How can a small protein cover an exposed hydrophobic patch while also satisfying the charged and polar groups around it? That is the problem posed by this site on an AAA family ATPase from Actinomycetota, where phenylalanine, methionine, isoleucine and proline lie among arginines, a glutamine and a glutamate. All structures and effects described here come from computation, and none was measured in an experiment.

The target, which may be one domain of the full protein: MSHVVAIANLAGGTTKTTTVRNLAVAFAEYGKKVLVVDVDPKSDLTFALGGELSRVTISELLSRKSSIDSGIVSTSERFDYIPGSSSVDSFASASAFNHLMGEFASKYDLVVLDTPSTPTQGLFMALEVADSILYPMPLTNSSFRGAHRIRTIVKDKLQMAFIKLDGFRNLVLEKEIAADFDLLDCEILESQDLRENENSSSSVLVVSKNSPIAGNYRELAYSILEKLHLI

The starting design, an 89-residue minibinder: MSRKEFVRKAVKRIRELAEKNKDEFSEEDLEEIEELAREVNDAYDDDDVDDDDEGDLLMELFAVTFHTFNKHDVRLPDFAYNLVEIAMR

Computed backbone of the complex, before any changes:
């Protein structure tokens, strides 16, 4: 049995891929078997992990052209992943995604879906199969609106948010987020995180393991695991 | 093509697709799509309705359409996903 978390926001620039990667490492540090699935046609996560030449991607798994096990790629960061594909939207059906999640359920404690910020079939299929949604939330009206648009579609699911700080607080917006989402109490300092890890081939938990930002991701991961009853 | 013109065409197309699949979709789902389609058309024809209210209606129409098509494994064409982009504006 596994829990599926989609990391999503329709606003661009919310650093979902960075969030996915660092959280996957943190979850694994807590002893979880973690699978990350790259659902974004742009495949930025796959490129960051060095998987851009993979023969088996999410598309081959969704279309049943390849076995599940042949699509799983191990990383040096203690999590596994499924490489993304520019063609994912052509194969993203409800039955295909549900079958795939069912296959992962016996193998992993946690499945993390890295989703695009562009409205695509793959995004909405990821939202449909997820058990919960996690919203990276810079304190901007656009990120709040992007998360709220997804909230319209998501039914009967845990909807968690965490604040990404870029210099200034916005107490009005913070209250609105807390009213509409399950706002986690760990915040990520966006400007430091973005500049230091943006082009790295490794997670900040690996390359800067004792840094304050690595500590923030560990606290965030712990809060999520508590909400999911996995710790 | 203007935003209002695109929405009008997209709503018309959604209604046509729903009718094409009427034997598979429940009467309740068909009625909900039809009702929201009319509300979206009315909102986009009325210059007094603000952009946020128009966007909310677009998202409601999209959500019902997406879930209806999805639970019957009927593919929703790419143009419908552009309504979400319009709602974000």
């Amino acid at each position: 049995m596994s829990h599926v978390v989609a990391i999503a926001n329709l606003a661009g620039g919310t650093t979902k891929t960075t969030t996915v990667r660092n959280l996957a490492v943190a979850f694994a540090e807590y002893g979880k078997k973690v699978l990350v699935v790259d659902v974004d046609p742009k495949s930025d996560l796959t490129f960051a992990l060095g998987g851009e030449l993979s023969r088996v991607t999410i598309s081959e798994l969704l279309s049943r052209k390849s076995s599940i096990d042949s699509g799983i790629v191990s990383t040096s960061e203690r999590f596994d992943y499924i490489p993304g594909s520019s063609s994912v939207d052509s194969f993203a059906s409800a039955s295909a995604f549900n079958h795939l999640m069912g296959e992962f359920a016996s193998k992993y404690d946690l499945v993390v879906l890295d989703t695009p910020s562009t409205p695509t079939q793959g995004l909405f299929m990821a939202l449909e199969v997820a058990d919960s949604i996690l919203y990276p939330m810079p304190l901007t009206n656009s990120s709040f609106r992007g998360a709220h648009r997804i909230r319209t579609i998501v039914k009967d699911k845990l909807q968690m948010a965490f604040i990404k700080l870029d210099g200034f607080r916005n107490l009005v917006l913070e209250k609105e987020i807390a009213a509409d989402f399950d706002l986690l109490d760990c915040e990520i300092l966006e400007s430091q995180d973005l500049r230091e890890n943006e082009n790295s081939s490794s997670s900040v938990l690996v390359v800067s393991k004792n840094s304050p930002i690595a500590g923030n991701y560990r606290e965030l991961a712990y809060s999520i695991l508590e909400k999911l009853h996995l710790i | 093509m203007s935003r209002k013109e695109f929405v009008r065409k997209a709503v018309k197309r959604i209604r046509e697709l729903a009718e094409k699949n009427k034997d598979e979709f429940s009467e309740e789902d068909l009625e909900e799509i039809e009702e929201l389609a009319r509300e979206v058309n009315d909102a986009y024809d009325d210059d007094d309705v603000d952009d946020d209210d128009e966007g909310d209606l677009l998202m409601e129409l999209f959500a019902v359409t997406f879930h209806t098509f999805n639970k019957h494994d009927v593919r929703l064409p790419d143009f419908a996903y552009n309504l979400v982009e319009i709602a974000m504006r």

At the start, the binder's third and fourth helices cover target P119, F124, M125 and I153, while binder D52 and D56 form salt bridges with target R145 and R149, respectively. Each variant is made from the best design so far and compared with it. Substitutions are always in the binder.

What happens when R75H, in a loop, is combined with V84L, in helix 4?

Result: Predicted binding is far weaker, and the starting design stays. Binder R75 only grazes target D89 and Q121, whereas V84 rests against target P119 and F124. The variant cannot be placed reliably on the target. Leucine may be too long for the valine's space, but its effect cannot be separated from the histidine's.

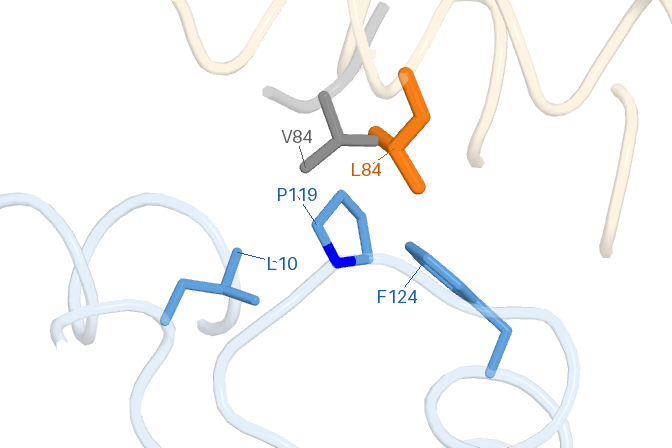
V84L beside target L10, P119 and F124, with the old side chain in gray, the new one in orange and target residues in blue. These views use one predicted model apiece and draw its polar contacts as dashes; the text counts only contacts that most of the models share.

What does F66L do in helix 3?

Result: Predicted binding is about the same, and the substitution is not kept. Binder F66 touches target F124 and M125, while the smaller leucine retains only F124. Binder N70 also loses target M125, but new hydrogen bonds join binder R75 to the backbone of target A92, and binder L76 and D78 to target Q121. These may offset the lost packing.

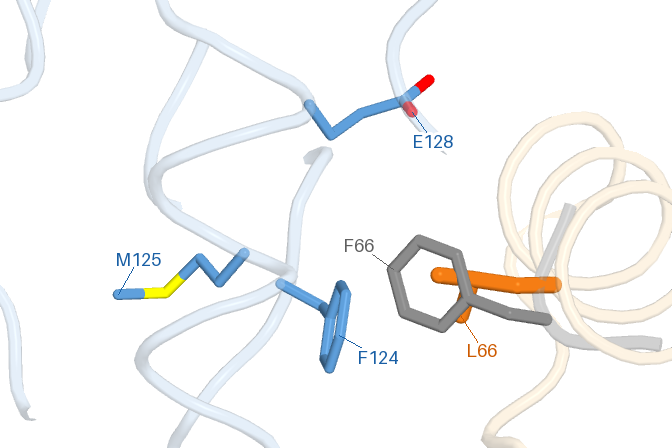
F66L with target F124, M125 and E128.

How does A63L, also in helix 3, fare?

Result: It makes predicted binding much weaker and is dropped. The methyl group of binder A63 sits against target I153, and with leucine no dependable bound arrangement emerges. The surfaces probably approach too closely here for a larger side chain.

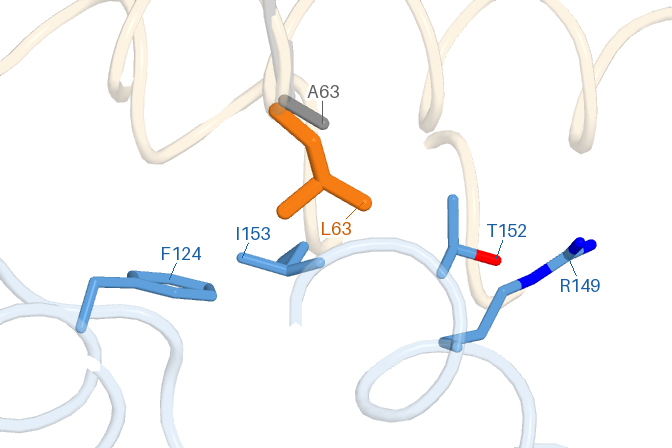
A63L laid onto the earlier design's pose, with target F124, R149, T152 and I153.

What follows from pairing F66W in helix 3 with R75L in the loop?

Result: Predicted binding is far stronger, making this the best design so far. Binder W66 keeps the contacts with target F124 and M125, extends to Q121 and E128, and hydrogen-bonds to Q121. Tryptophan's broad ring and NH donor plausibly suit this boundary between nonpolar and polar surface. Binder L75 settles against target Q121, which the arginine only brushed, and binder Y81 gains a hydrogen bond to the same glutamine. In exchange, binder F62 and H67 lose contacts with target I153, and N70 with target M125. This variant alone cannot divide the credit between its substitutions.

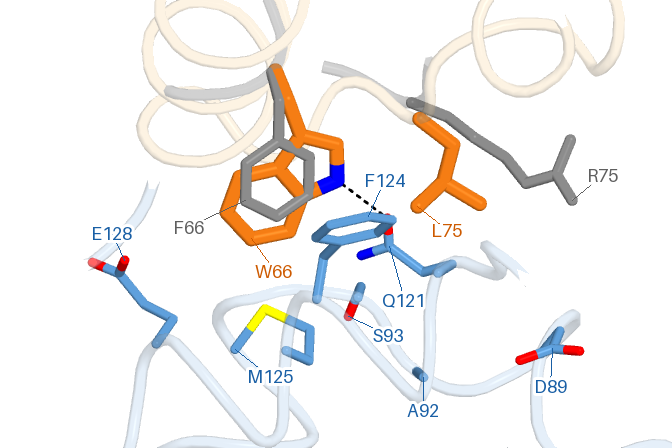
F66W and R75L with target residues including S93, Q121, F124, M125 and E128.

What if two charges are reversed, with E60R in helix 3 and E85K in helix 4?

Result: Much weaker binding is predicted, so both glutamates stay. Binder E60 lies at the fringe of target T152 and K155, and E85 leans on target P119. The variant has no convincing placement. Added positive charge may be unwelcome near target R145, R149 and K155, though either substitution could be responsible.

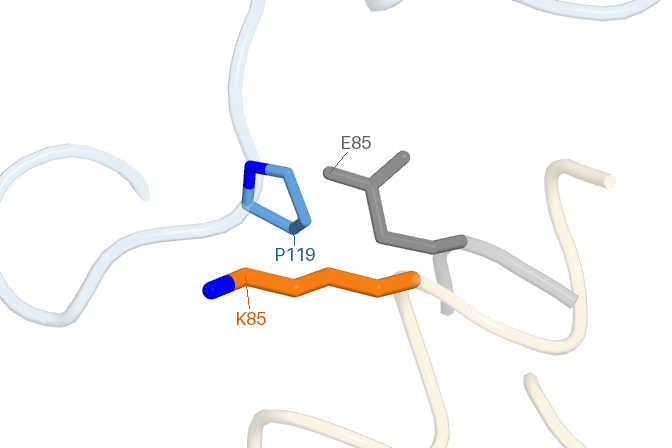
E85K with target P119.

How does the design respond to D73S in the loop together with V84A in helix 4?

Result: Predicted binding becomes far weaker, and neither is retained. In the best design so far, binder D73 hydrogen-bonds to the backbone of target A94 and S95 and to the S95 side chain, while V84 covers target P119 and F124. The variant's bound position is uncertain. Serine lacks aspartate's charge and reach, and alanine fills less space than valine, so either loss could matter.

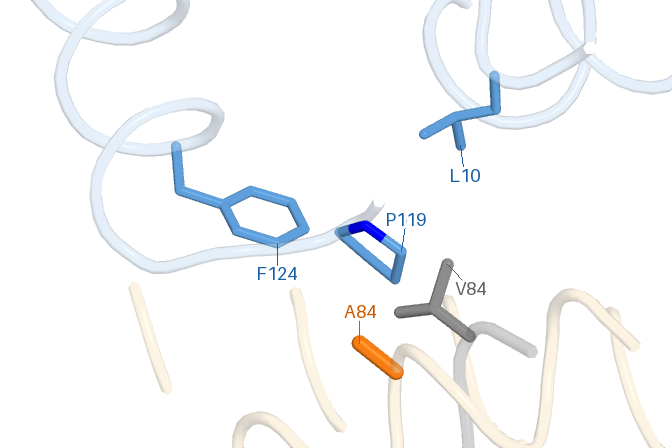
V84A with target L10, P119 and F124.

What is the effect of L75F in the loop?

Result: Leucine stays, because predicted binding is much weaker with phenylalanine. Binder L75 lies against target Q121, and the variant yields no trustworthy complex. Both side chains are hydrophobic, which suggests that size and shape matter here too.

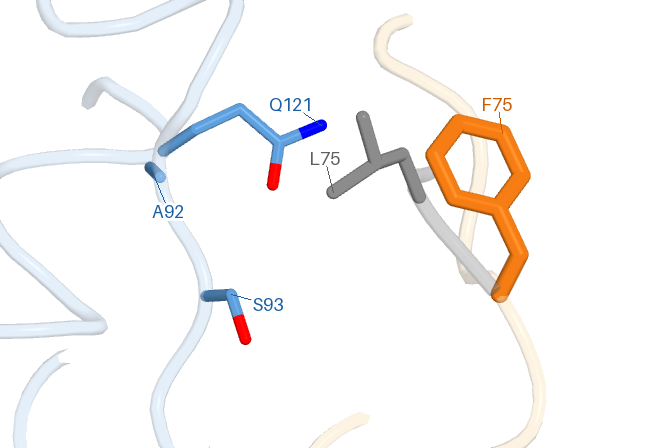
L75F with target A92, S93 and Q121.

What about Y81W in helix 4?

Result: Predicted binding is far weaker, and tyrosine is retained. Binder Y81 nestles against target P119, T120, Q121 and F124 and hydrogen-bonds to Q121. With tryptophan, the binder finds no reliable position. The larger ring probably cannot reproduce the tyrosine's fit and hydrogen-bond geometry.

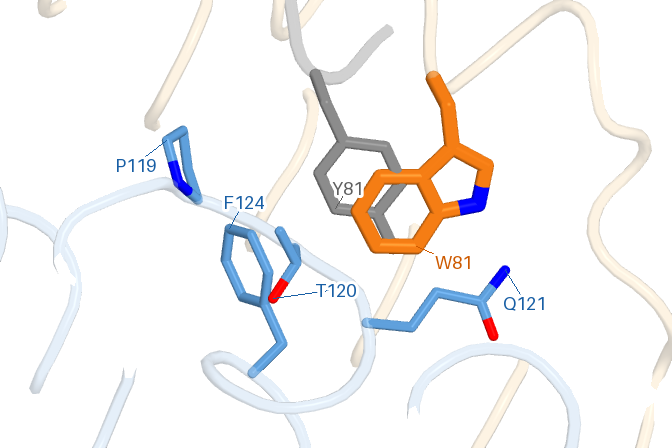
Y81W with target P119, T120, Q121 and F124.

What does A37S do in helix 2?

Result: Predicted binding is stronger, and S37 is carried forward. Neither the alanine nor the more polar serine makes a lasting contact with the target, so the contacts do not explain the gain.

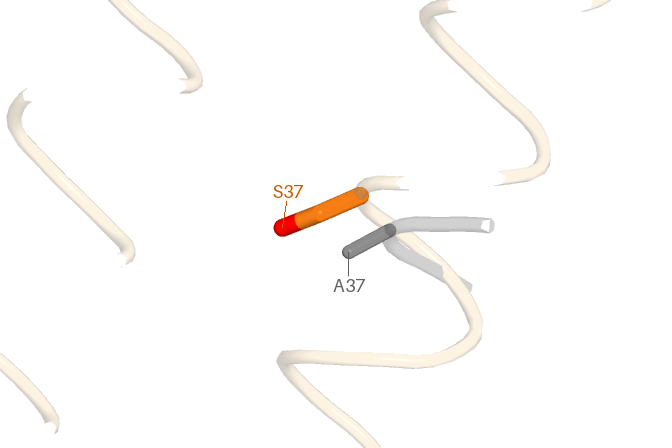
A37S, with no target residue close enough to be drawn.

How does K9E, a charge reversal in helix 1, turn out?

Result: It gives stronger predicted binding and joins the best design so far. Neither side chain steadily touches the target. Elsewhere, binder D56 gains packing and a hydrogen bond with target T152, and binder Y81 adds a hydrogen bond to the backbone of target Q121. The effect appears indirect, and its cause is unclear.

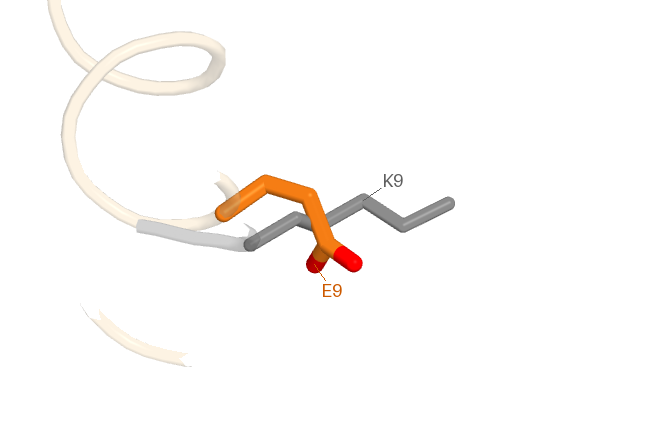
K9E, with no target residue near enough to show.

What happens when L75R restores the loop's original arginine?

Result: Predicted binding is far weaker, so L75 remains. The leucine rests on target S93 and Q121. Arginine keeps the Q121 contact and hydrogen-bonds to the backbone of target D89 and A92, while binder L76 and D78 gain bonds to Q121. However, binder W66 loses its hydrogen bond to target Q121, and binder D56 parts from target T152. New hydrogen bonds thus need not improve an interface. This variant isolates position 75, showing that leucine contributes in its own right in this design.

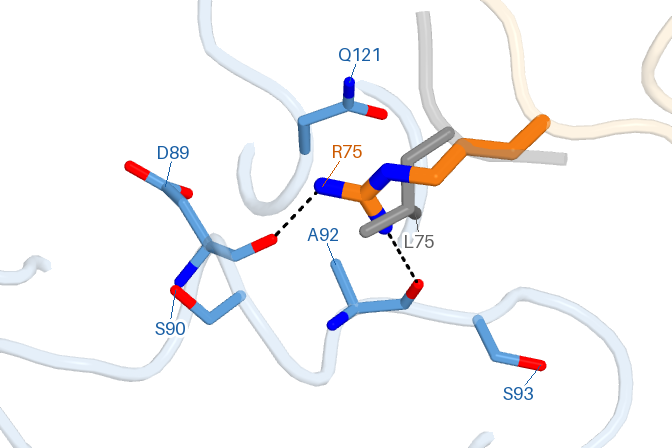
L75R with target D89, S90, A92, S93 and Q121.

What comes of combining E35R in helix 2 with V74I in the loop?

Result: Stronger binding is predicted, and both are carried forward. Neither position holds a steady target contact before or after, but binder D73 now fits against target S95. The bulkier isoleucine might adjust the loop beside D73, although neither substitution is tested alone.

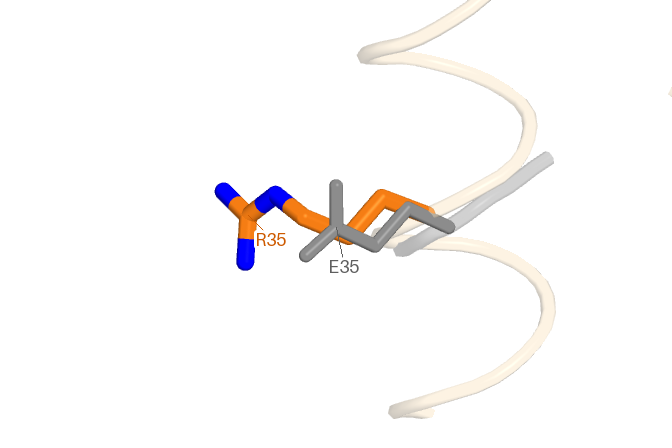
E35R, with no target residue close enough to appear.

How does L75K affect the loop's contribution?

Result: Predicted binding is weaker, and the lysine is not kept. Where binder L75 touches target S93 and Q121, K75 makes no persistent contact. Nearby, binder D73 loses its hydrogen bonds and packing with target S95. A flexible, charged side chain seems to seat this loop less well than leucine.

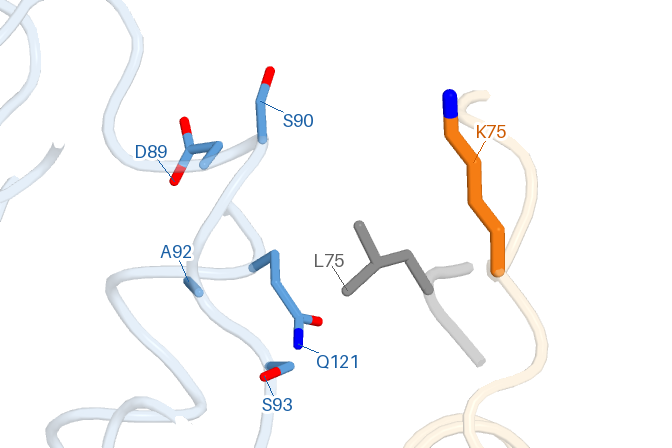
L75K with target D89, S90, A92, S93 and Q121.

What if D56N removes a charge from helix 3?

Result: Predicted binding is essentially unchanged, and D56 stays. The aspartate forms a salt bridge with target R149 and hydrogen bonds with H148 and T152. Asparagine loses the bond to H148, but keeps its T152 contacts and replaces the salt bridge with a hydrogen bond to R149. A neutral polar group appears sufficient here.

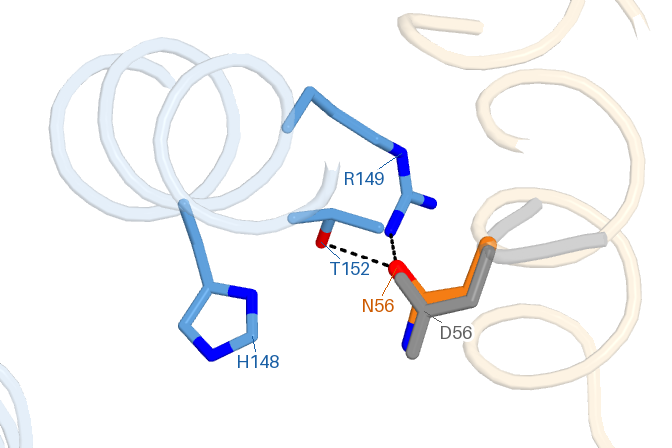
D56N with target H148, R149 and T152.

What does E60D, a shortening in helix 3, do?

Result: There is little change in predicted binding, and E60 is retained. Either acid only skims target T152 and I153. Binder D52 loses a salt bridge with target R149, its partner at this stage, and binder D56 loses its hold on target T152, apparently at little cost.

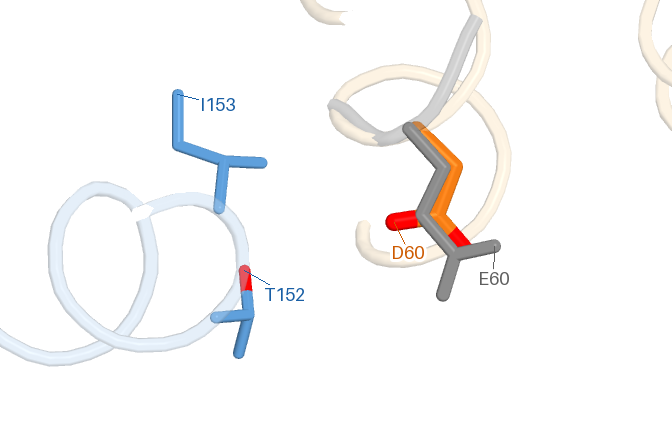
E60D with target T152 and I153.

How do G55A in helix 3 and E85Y in helix 4 fare together?

Result: The pair makes predicted binding weaker and is set aside. Binder A55 presses against target R149, which the glycine hardly reached, and Y85 touches target P119 as the glutamate did. Meanwhile, binder D56 loses its hydrogen bond to target H148, and binder M88 its contact with target R145. The added bulk may disturb these neighbours, but neither substitution can be singled out.

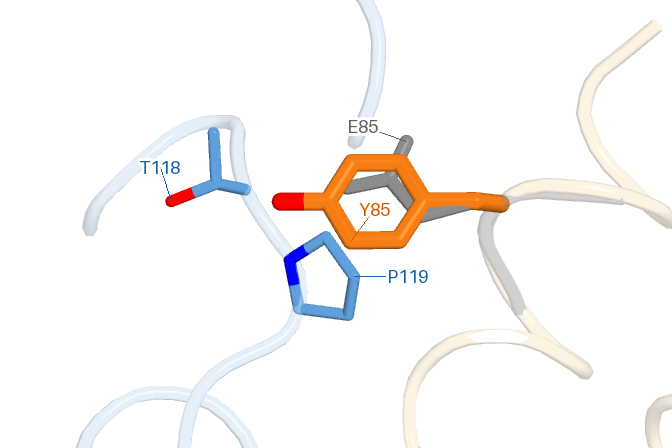
E85Y with target T118 and P119.

The best design overall carries K9E, E35R, A37S, F66W, V74I and R75L. Its predicted binding is far stronger than the starting design's, and its interface is modelled with confidence.

Its sequence: MSRKEFVREAVKRIRELAEKNKDEFSEEDLEEIERLSREVNDAYDDDDVDDDDEGDLLMELFAVTWHTFNKHDILLPDFAYNLVEIAMR

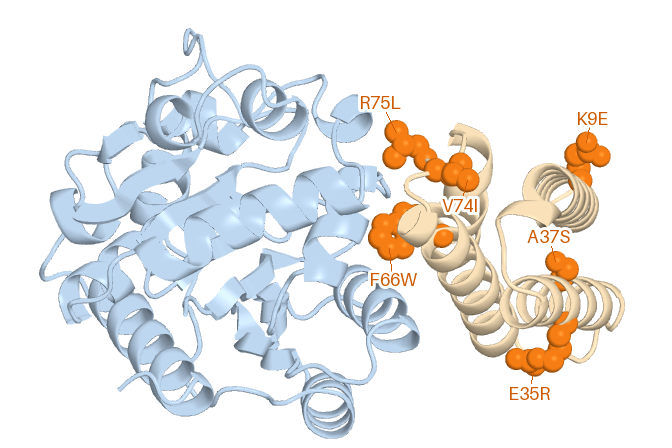
The whole final complex, with the target in pale blue, the binder in pale orange and side chains that differ from the start as orange spheres.

What does this target want from a binder?

The predictions favor closely fitted hydrophobic side chains, with hydrogen bonds where they meet polar surface. Binder W66 and Y81 each cover target F124 and hydrogen-bond to Q121. Around them, binder M59, F62, A63, V84 and M88 cover a surface running from target L10 and P119 to R149 and I153. In the binder's loop, leucine is preferred at position 75, against target S93 and Q121, while D73 supplies hydrogen bonds to target A94 and S95. Binder D52 and D56 pair with target R149, although asparagine serves about as well at position 56.

The predictions disfavor larger side chains such as leucine at binder position 63 and tryptophan at 81, as well as phenylalanine or a positive charge at 75. With less certainty, because the substitutions come in pairs, they also favor keeping binder G55, D73 and V84 and avoiding positive charge at 60 and 85. Positions away from the interface can improve predicted binding too, though their contacts offer no rule for choosing them.